Mutating a minibinder against a DUF2384 domain-containing protein

The target is a DUF2384 domain-containing protein from Xanthomonadales.

Target sequence: MTILAEPAVLRFLGVKGAPRARQRQPVPAPVITFGAVRALKERLQLDDSAASRLAGMPPRTYQRRKAADAELSAAEADATLRSARIVQQAIGVFGDQTRAVAWLKRASPLLGGVPLEMVSSDAGAKAVADELTRIHMGDYA

Starting binder sequence: MSRLDKLMEEVFEIAEKKGASEEKLDEIDEKIIAYIDKISALNNMPEGMDIDEFYEEVEKKKNEYVDKLEKELEELLQ

The predicted pose of the binder on its target:
């Protein structure tokens, strides 16, 4: 199965073979390895349990992928890219990674929880993305 | 490295060195999943709760869950 991803998301995750041009259209993702999960973990300052949830990996699978620097399954790659896409959206809204990460980690009364903890599910990810869109629109209104 | 991270990594190494069956490794995996789910659920903020109280309660309960997980994993490794 071919997974599409924006070049900026692929670059954020350090994926080898990502387009370097200003191309914004999604492209077929190169092979996604555990290196993408490691990049996500480091840039968001996560522990392994949070990273495993964002990547859709049960604990034993996570440890095996980590040890072998293994290729991700299609589902694991999709979850990792979805998480990175939302982080990239937050960076765009807040203007820098430090502020974006702080917002994602801070409890939100409006969302009823911590945004970063919500991103691991389809419904939570949509709610976070929608809230980021609302914040962005308020900046221009 | 967090306490939970160390437990996650080390328990599979120890179990494999002791010759644990695939069934035992699955039990360990399921145990960790159950506690990770409990910890994740702590991040659902109760309506009307003070944010500072929320963070304090989450940290306290996370530590309690990690304590319980550690004990239960030790029991599985016996």
């Amino acid at each position: 199965m071919t997974i599409l991803a924006e070049p900026a998301v692929l670059r954020f995750l350090g994926v080898k073979g990502a387009p370097r041009a200003r191309q914004r259209q999604p492209v077929p993702a190169p092979v996604i390895t555990f290196g993408a999960v490691r990049a996500l973990k480091e840039r968001l300052q996560l522990d392994d349990s949070a990273a495993s949830r964002l990547a859709g990996m049960p604990p034993r699978t996570y440890q095996r992928r980590k040890a072998a620097d293994a290729e991700l399954s299609a589902a694991e790659a999709d979850a990792t890219l979805r998480s990175a896409r939302i982080v990239q959206q937050a960076i765009g809204v807040f203007g820098d990674q430090t502020r974006a990460v702080a917002w994602l980690k801070r409890a939100s009364p409006l969302l009823g929880g911590v945004p970063l903890e919500m991103v691991s599910s389809d419904a939570g990810a949509k709610a976070v993305a929608d809230e980021l869109t609302r914040i962005h629109m308020g900046d221009y209104a | 490295m967090s306490r939970l991270d160390k437990l996650m990594e080390e328990v599979f190494e120890i179990a494999e060195k002791k010759g644990a069956s695939e069934e035992k490794l699955d039990e360990i995996d399921e145990k960790i999943i159950a506690y990770i789910d409990k910890i994740s659920a702590l991040n659902n903020m109760p309506e009307g709760m003070d944010i500072d109280e929320f963070y304090e309660e989450v940290e306290k309960k996370k530590n309690e869950y990690v304590d319980k997980l550690e004990k239960e994993l030790e029991e599985l490794l016996q």

All structures and effects on binding described here are computed by a prediction model, and none has been measured in a laboratory.

1. The first candidate makes two mutations in the starting binder, D29S and K62T. In helix 2, D29 rests against target R60 and hydrogen-bonds to its backbone, while K62 in helix 3 forms a salt bridge with target D47. Predicted binding is greatly reduced, so the starting sequence remains the working design. Serine keeps the hydrogen bond but not the packing, and threonine finds no steady partner. Shortening either side chain could be responsible, and the paired change cannot tell them apart.

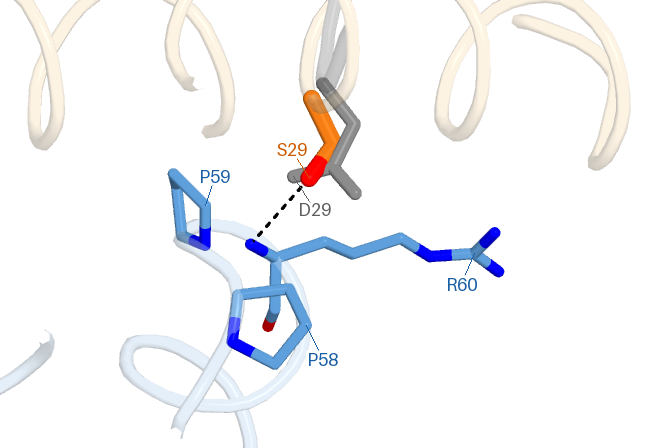
D29S is shown with target P58, P59 and R60, with the old side chain in gray, the new one in orange and target residues in blue. Throughout, dashed lines are the polar contacts of just the one model drawn; the text counts only contacts that most of the models share.

2. S40F and N43G both alter helix 2. S40 touches and hydrogen-bonds to target R53, and N43 lies against target V114 and E117, with a backbone hydrogen bond to V114. Predicted binding is improved, and this candidate becomes the working design. F40 nestles among target A50, R53, L116 and E117, while the backbone of G43 bonds to target A107. Binder D5 also gains a salt bridge with target K41, although binder M45 loses its backbone bond to target G112. The ring plausibly covers nonpolar surface that serine cannot reach, and glycine may let the backbone adjust, but the credit belongs to the pair.

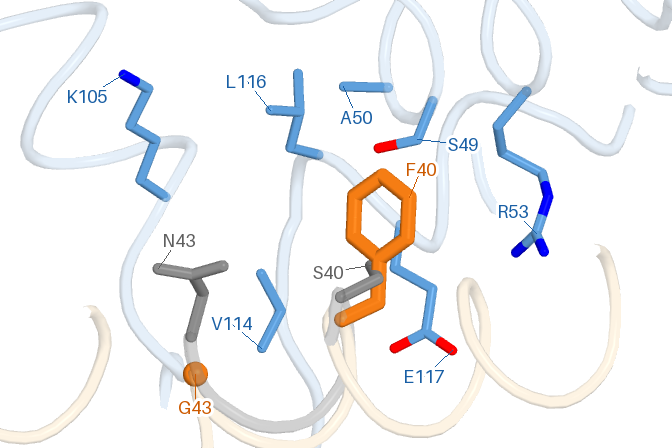
S40F and N43G are shown near target R53, V114, L116 and E117, with the old binder laid onto the new pose.

3. F40Y adds a hydroxyl to the ring lying among target A50, R53, L116 and E117, and K62R changes the partner of target D47. The candidate underperforms in silico and is set aside. Arginine preserves the salt bridge, but the binder shifts, Y40 loses touch with target A50 and L116, and binder D5 parts from target K41. A polar hydroxyl may be unwelcome beside alanine and leucine, though the arginine could also contribute.

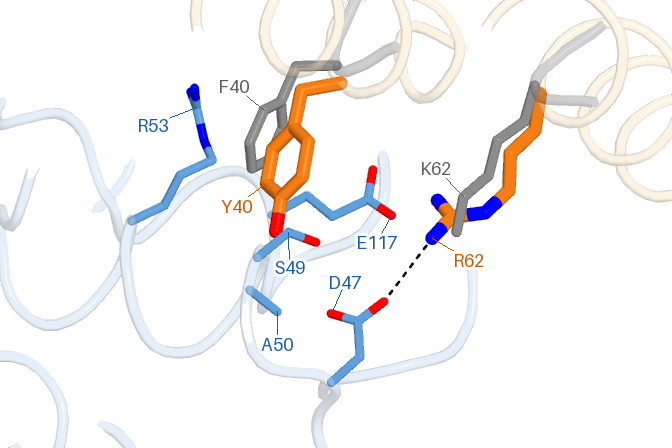
F40Y and K62R appear in an overlay of the poses, with target D47, S49, A50, R53 and E117.

4. D5L replaces an aspartate in helix 1 that has mixed surroundings. It pairs with target K41 and hydrogen-bonds to the backbone of target D48, yet it also sits against the negative charges of target D47 and D48. This mutation is expected to hurt and is not kept. The binder adopts a different pose, in which L5 only grazes target R53, E117 and S120. The polar bonds of the aspartate apparently do more to position the binder than the nearby like charges do to dislodge it.

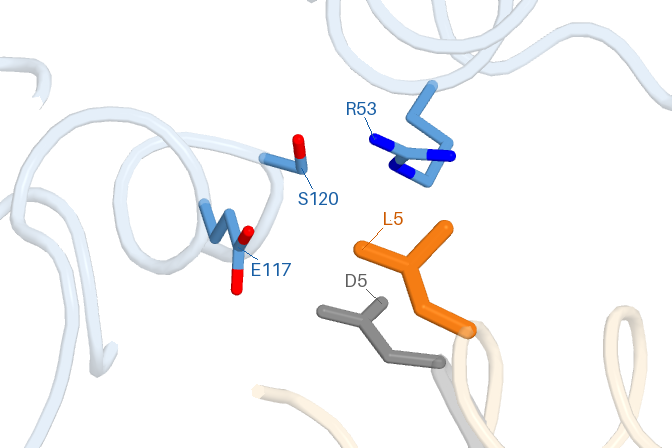
D5L is drawn in an overlay with target R53, E117 and S120.

5. D37F and G43Y put aromatic rings on helix 2, where D37 forms a salt bridge with target R53 and G43 makes its backbone bond to target A107. Predicted binding is weaker, and the working design stands. F37 now leans on target R53, and Y43 touches target V114 in place of the bond to A107. One possible cause is that a large side chain at position 43 hinders the close approach of the backbones, but its effect is not separated from that of D37F.

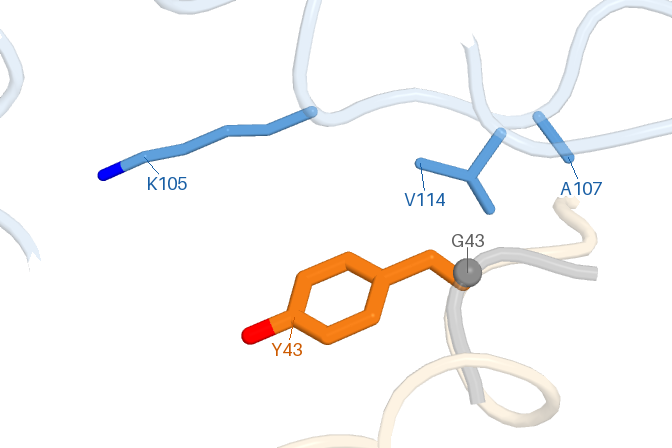
G43Y is shown with target K105, A107 and V114.

6. S2K changes a residue near the binder's amino terminus that just brushes target D47, and D37W replaces the partner of target R53. The candidate is predicted to bind more weakly and is dropped. The binder docks differently, with W37 against target V9, R85 and Q88 and hydrogen-bonded to Q88, while K2 has no lasting contact. The large indole may favor another patch of surface, which illustrates that new contacts need not add up to a better interface.

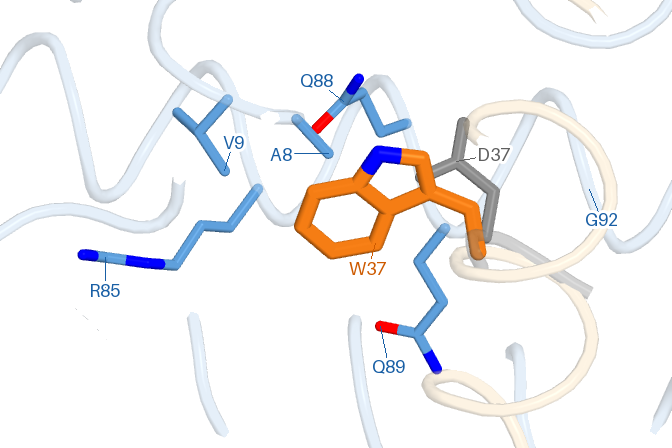
D37W appears in an overlay with target residues including V9, R85 and Q88.

7. D5F removes the aspartate that bonds to target K41 and D48, and G43P replaces the glycine whose backbone meets target A107. Predicted binding is much weaker, and neither mutation is retained. In a different pose, F5 lies against target R53, G56 and S120, and P43 makes no stable contact. Phenylalanine cannot reproduce the polar bonds of aspartate, while proline restricts the backbone and lacks an amide hydrogen, so both changes may undermine the earlier arrangement.

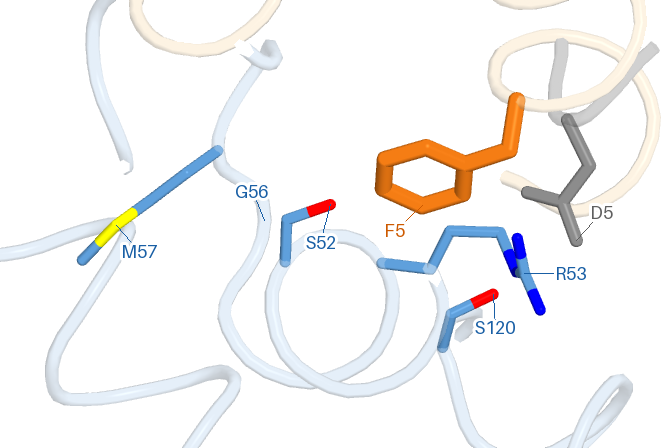
D5F is shown in an overlay with target S52, R53, G56, M57 and S120.

8. L25F exchanges a helix 2 leucine that rests against target R60 for phenylalanine. This candidate outperforms the working design in silico and takes its place. F25 contacts the same arginine, so the gain is not explained by any new partner. A reasonable inference is that a flat aromatic face suits the arginine better than a branched aliphatic group does, perhaps through a cation–π interaction.

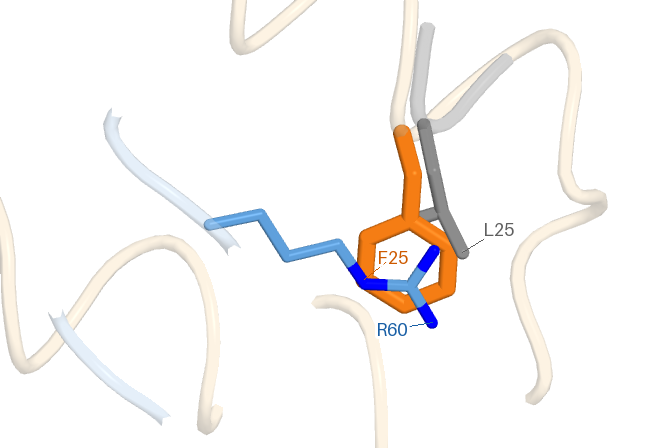
L25F is shown beside target R60.

9. D5H alters the residue that bonds to target K41 and D48, and M49Q alters a loop residue whose backbone hydrogen-bonds to target R106. Predicted binding is sharply reduced, and the pair is discarded. The binder moves to another pose, where H5 hydrogen-bonds to target S120 and the backbone of target R53, and Q49 has no consistent partner. M49Q may share the blame, but leucine, phenylalanine and histidine at position 5 all accompany a changed pose, which suggests that the aspartate is an anchor.

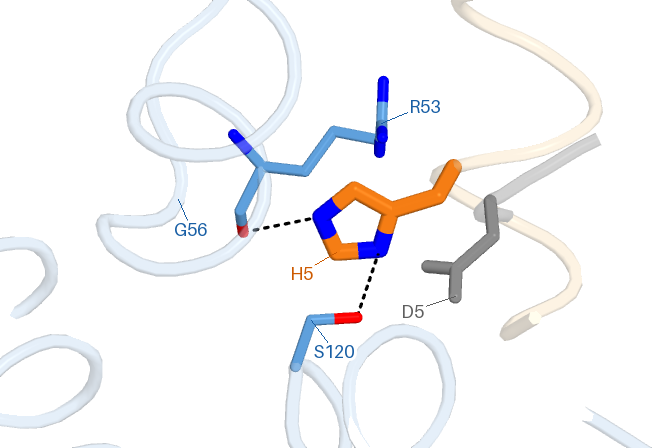
D5H is drawn in an overlay with target R53, G56 and S120.

10. F25L restores leucine beside target R60, and F40A removes the ring that meets target A50, R53, L116 and E117. The candidate underperforms in silico, so both phenylalanines stay. L25 still touches target R60, while A40 reaches only target R53 and E117. Candidate 8 already shows that leucine is the less favored residue at position 25. Uncovering target A50 and L116 may add to the cost, though this comparison does not establish it.

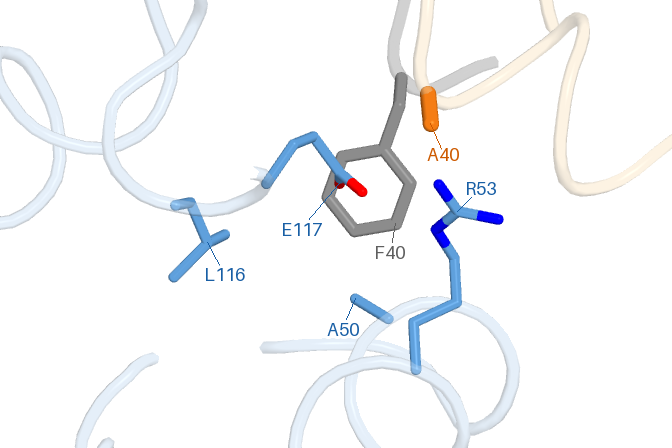
F40A is shown with target A50, R53, L116 and E117.

11. F54K substitutes lysine for a helix 3 phenylalanine that lies against target R106. The change is expected to hurt and is not carried forward. K54 makes only glancing contact with target A107, and the effects spread: binder D5, M8 and D29 lose contacts with target K41, D48 and P59, respectively. A flexible positive side chain is probably a poor substitute for a ring beside arginine, and losing this support may loosen distant parts of the interface.

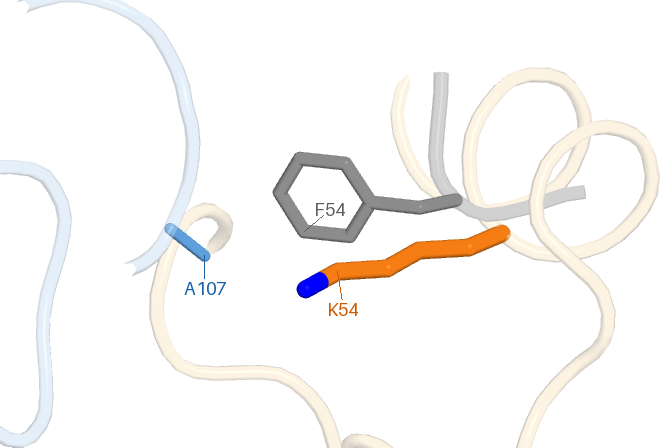
F54K appears in an overlay with target A107.

12. L4M changes a helix 1 residue in faint contact with target D47 and S49, and F25R replaces the ring against target R60. Predicted binding is reduced, leaving the working design in place. The pose shifts, M4 settles against target S49, and R25 stays beside target R60, bringing like charges together. Repulsion between the arginines is a likely cause, although the methionine is not assessed alone.

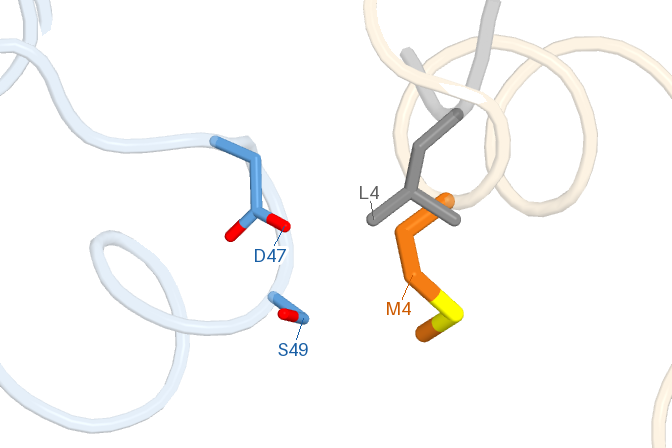
L4M is shown with target D47 and S49.

13. F25Q and D29E change neighboring turns of helix 2. F25 lies against target R60, and D29 touches target P59 and hydrogen-bonds to the backbone of R60. The candidate is predicted to bind far more weakly and is rejected. Q25 still meets the arginine, and E29 spreads along target P58 to R60 and adds hydrogen bonding to target T61, but all within a different pose. The longer acid may not fit the earlier geometry, and the loss of the ring may compound the problem.

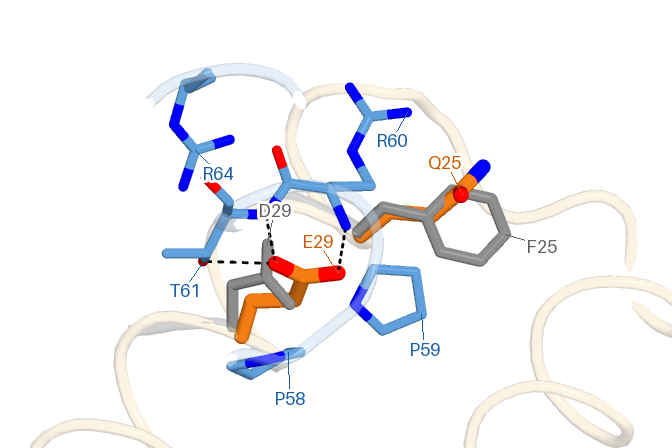
D29E and F25Q are drawn in an overlay with target P58, P59, R60, T61 and R64.

14. I32F enlarges a helix 2 residue touching target P59, and F54W enlarges the helix 3 ring touching target R106. Predicted binding is stronger, and both mutations enter the working design. F32 remains on target P59, while W54 spans target K105 and R106. Binder M8 also gains contact with target Y62 and Q63. The salt bridge from binder K62 to target D47 disappears, so it seems dispensable here. Aromatic faces generally suit proline rings and long basic side chains, and either mutation or both could supply the gain.

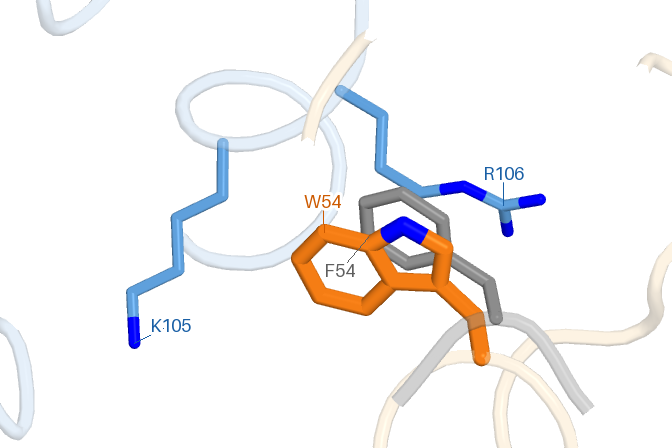
F54W is shown with target K105 and R106.

15. E16D in helix 1 and E22W in helix 2 replace glutamates that each form a salt bridge with target R60. The candidate underperforms by a wide margin in silico, and both glutamates are retained. D16 keeps its bridge, but W22 finds no steady hold on the target, and binder Y35 loses its contacts with target D47 and S49. Removing a negative charge near the arginine is the simplest explanation, although the shorter reach of D16 may matter too.

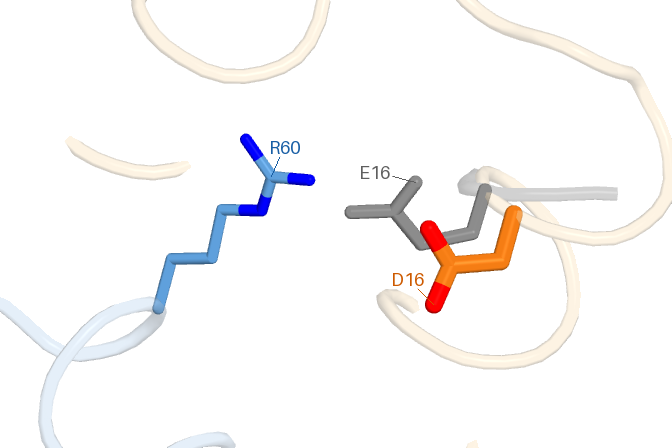
E16D is shown beside target R60.

16. D50E lengthens an acidic loop residue that only skims target R106. Predicted binding is essentially unchanged, and the working design keeps D50. The glutamate is just as marginal a partner for the arginine, which suggests that side-chain length matters little at this edge of the interface.

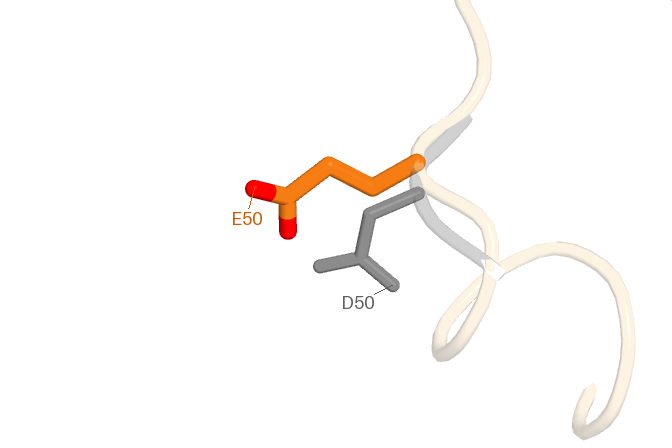
D50E is shown with no target residue close enough to be drawn.

17. D37E lengthens the helix 2 aspartate that pairs with target R53 and lies near the like charge of target E117. Predicted binding is about the same, and D37 stays. E37 scarcely contacts target R53, and both the salt bridge and the close approach to E117 are gone. The lost attraction and the relieved repulsion may cancel, or neither may count for much.

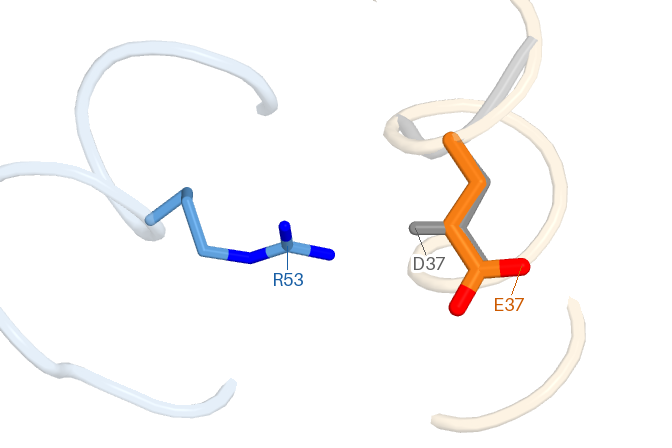
D37E is shown with target R53.

The best design overall is candidate 14, which carries L25F, I32F, S40F, N43G and F54W. It is predicted to bind much more tightly than the starting binder, and its interface is modelled with confidence.

Final binder sequence: MSRLDKLMEEVFEIAEKKGASEEKFDEIDEKFIAYIDKIFALGNMPEGMDIDEWYEEVEKKKNEYVDKLEKELEELLQ

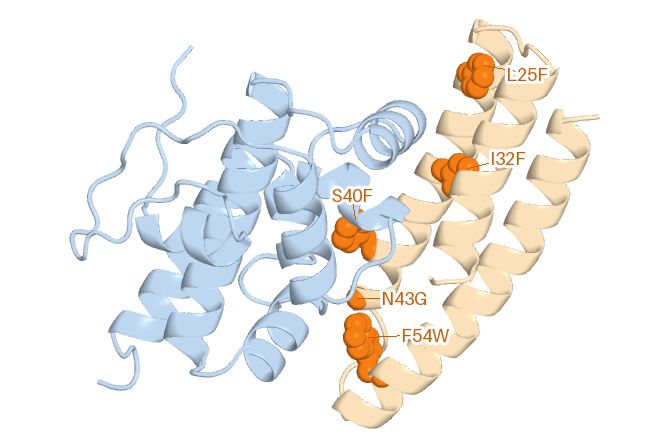
The final complex is shown with the target in pale blue, the binder in pale orange and the side chains that differ from the start as orange spheres.

The predictions favor a binder that surrounds target P59 and R60 with rings and acids. Binder M8, F12, F32 and I33 cover the proline, F12 and F25 lie against the arginine, E16 and E22 pair with its charge, and D29 bonds to its backbone. They also favor phenylalanine at binder position 40 against target R53, L116 and E117, glycine at 43 beside the backbone of target A107, and a large aromatic residue at 54 over target K105 and R106. In helix 1, aspartate at position 5 appears to hold the pose through target K41 and D48. Among the retained mutations, only L25F shows its predicted benefit alone, as the others arrive in pairs.

The clearest changes to avoid, according to the predictions, are replacing binder D5 with an uncharged side chain and putting lysine at position 54. Paired mutations also caution against removing the acid at 22, arginine or glutamine at 25, a shorter or longer side chain at 29, aromatic rings at 37, tyrosine or alanine at 40, and tyrosine or proline at 43. Positions 37 and 50 accept either acid with little predicted effect.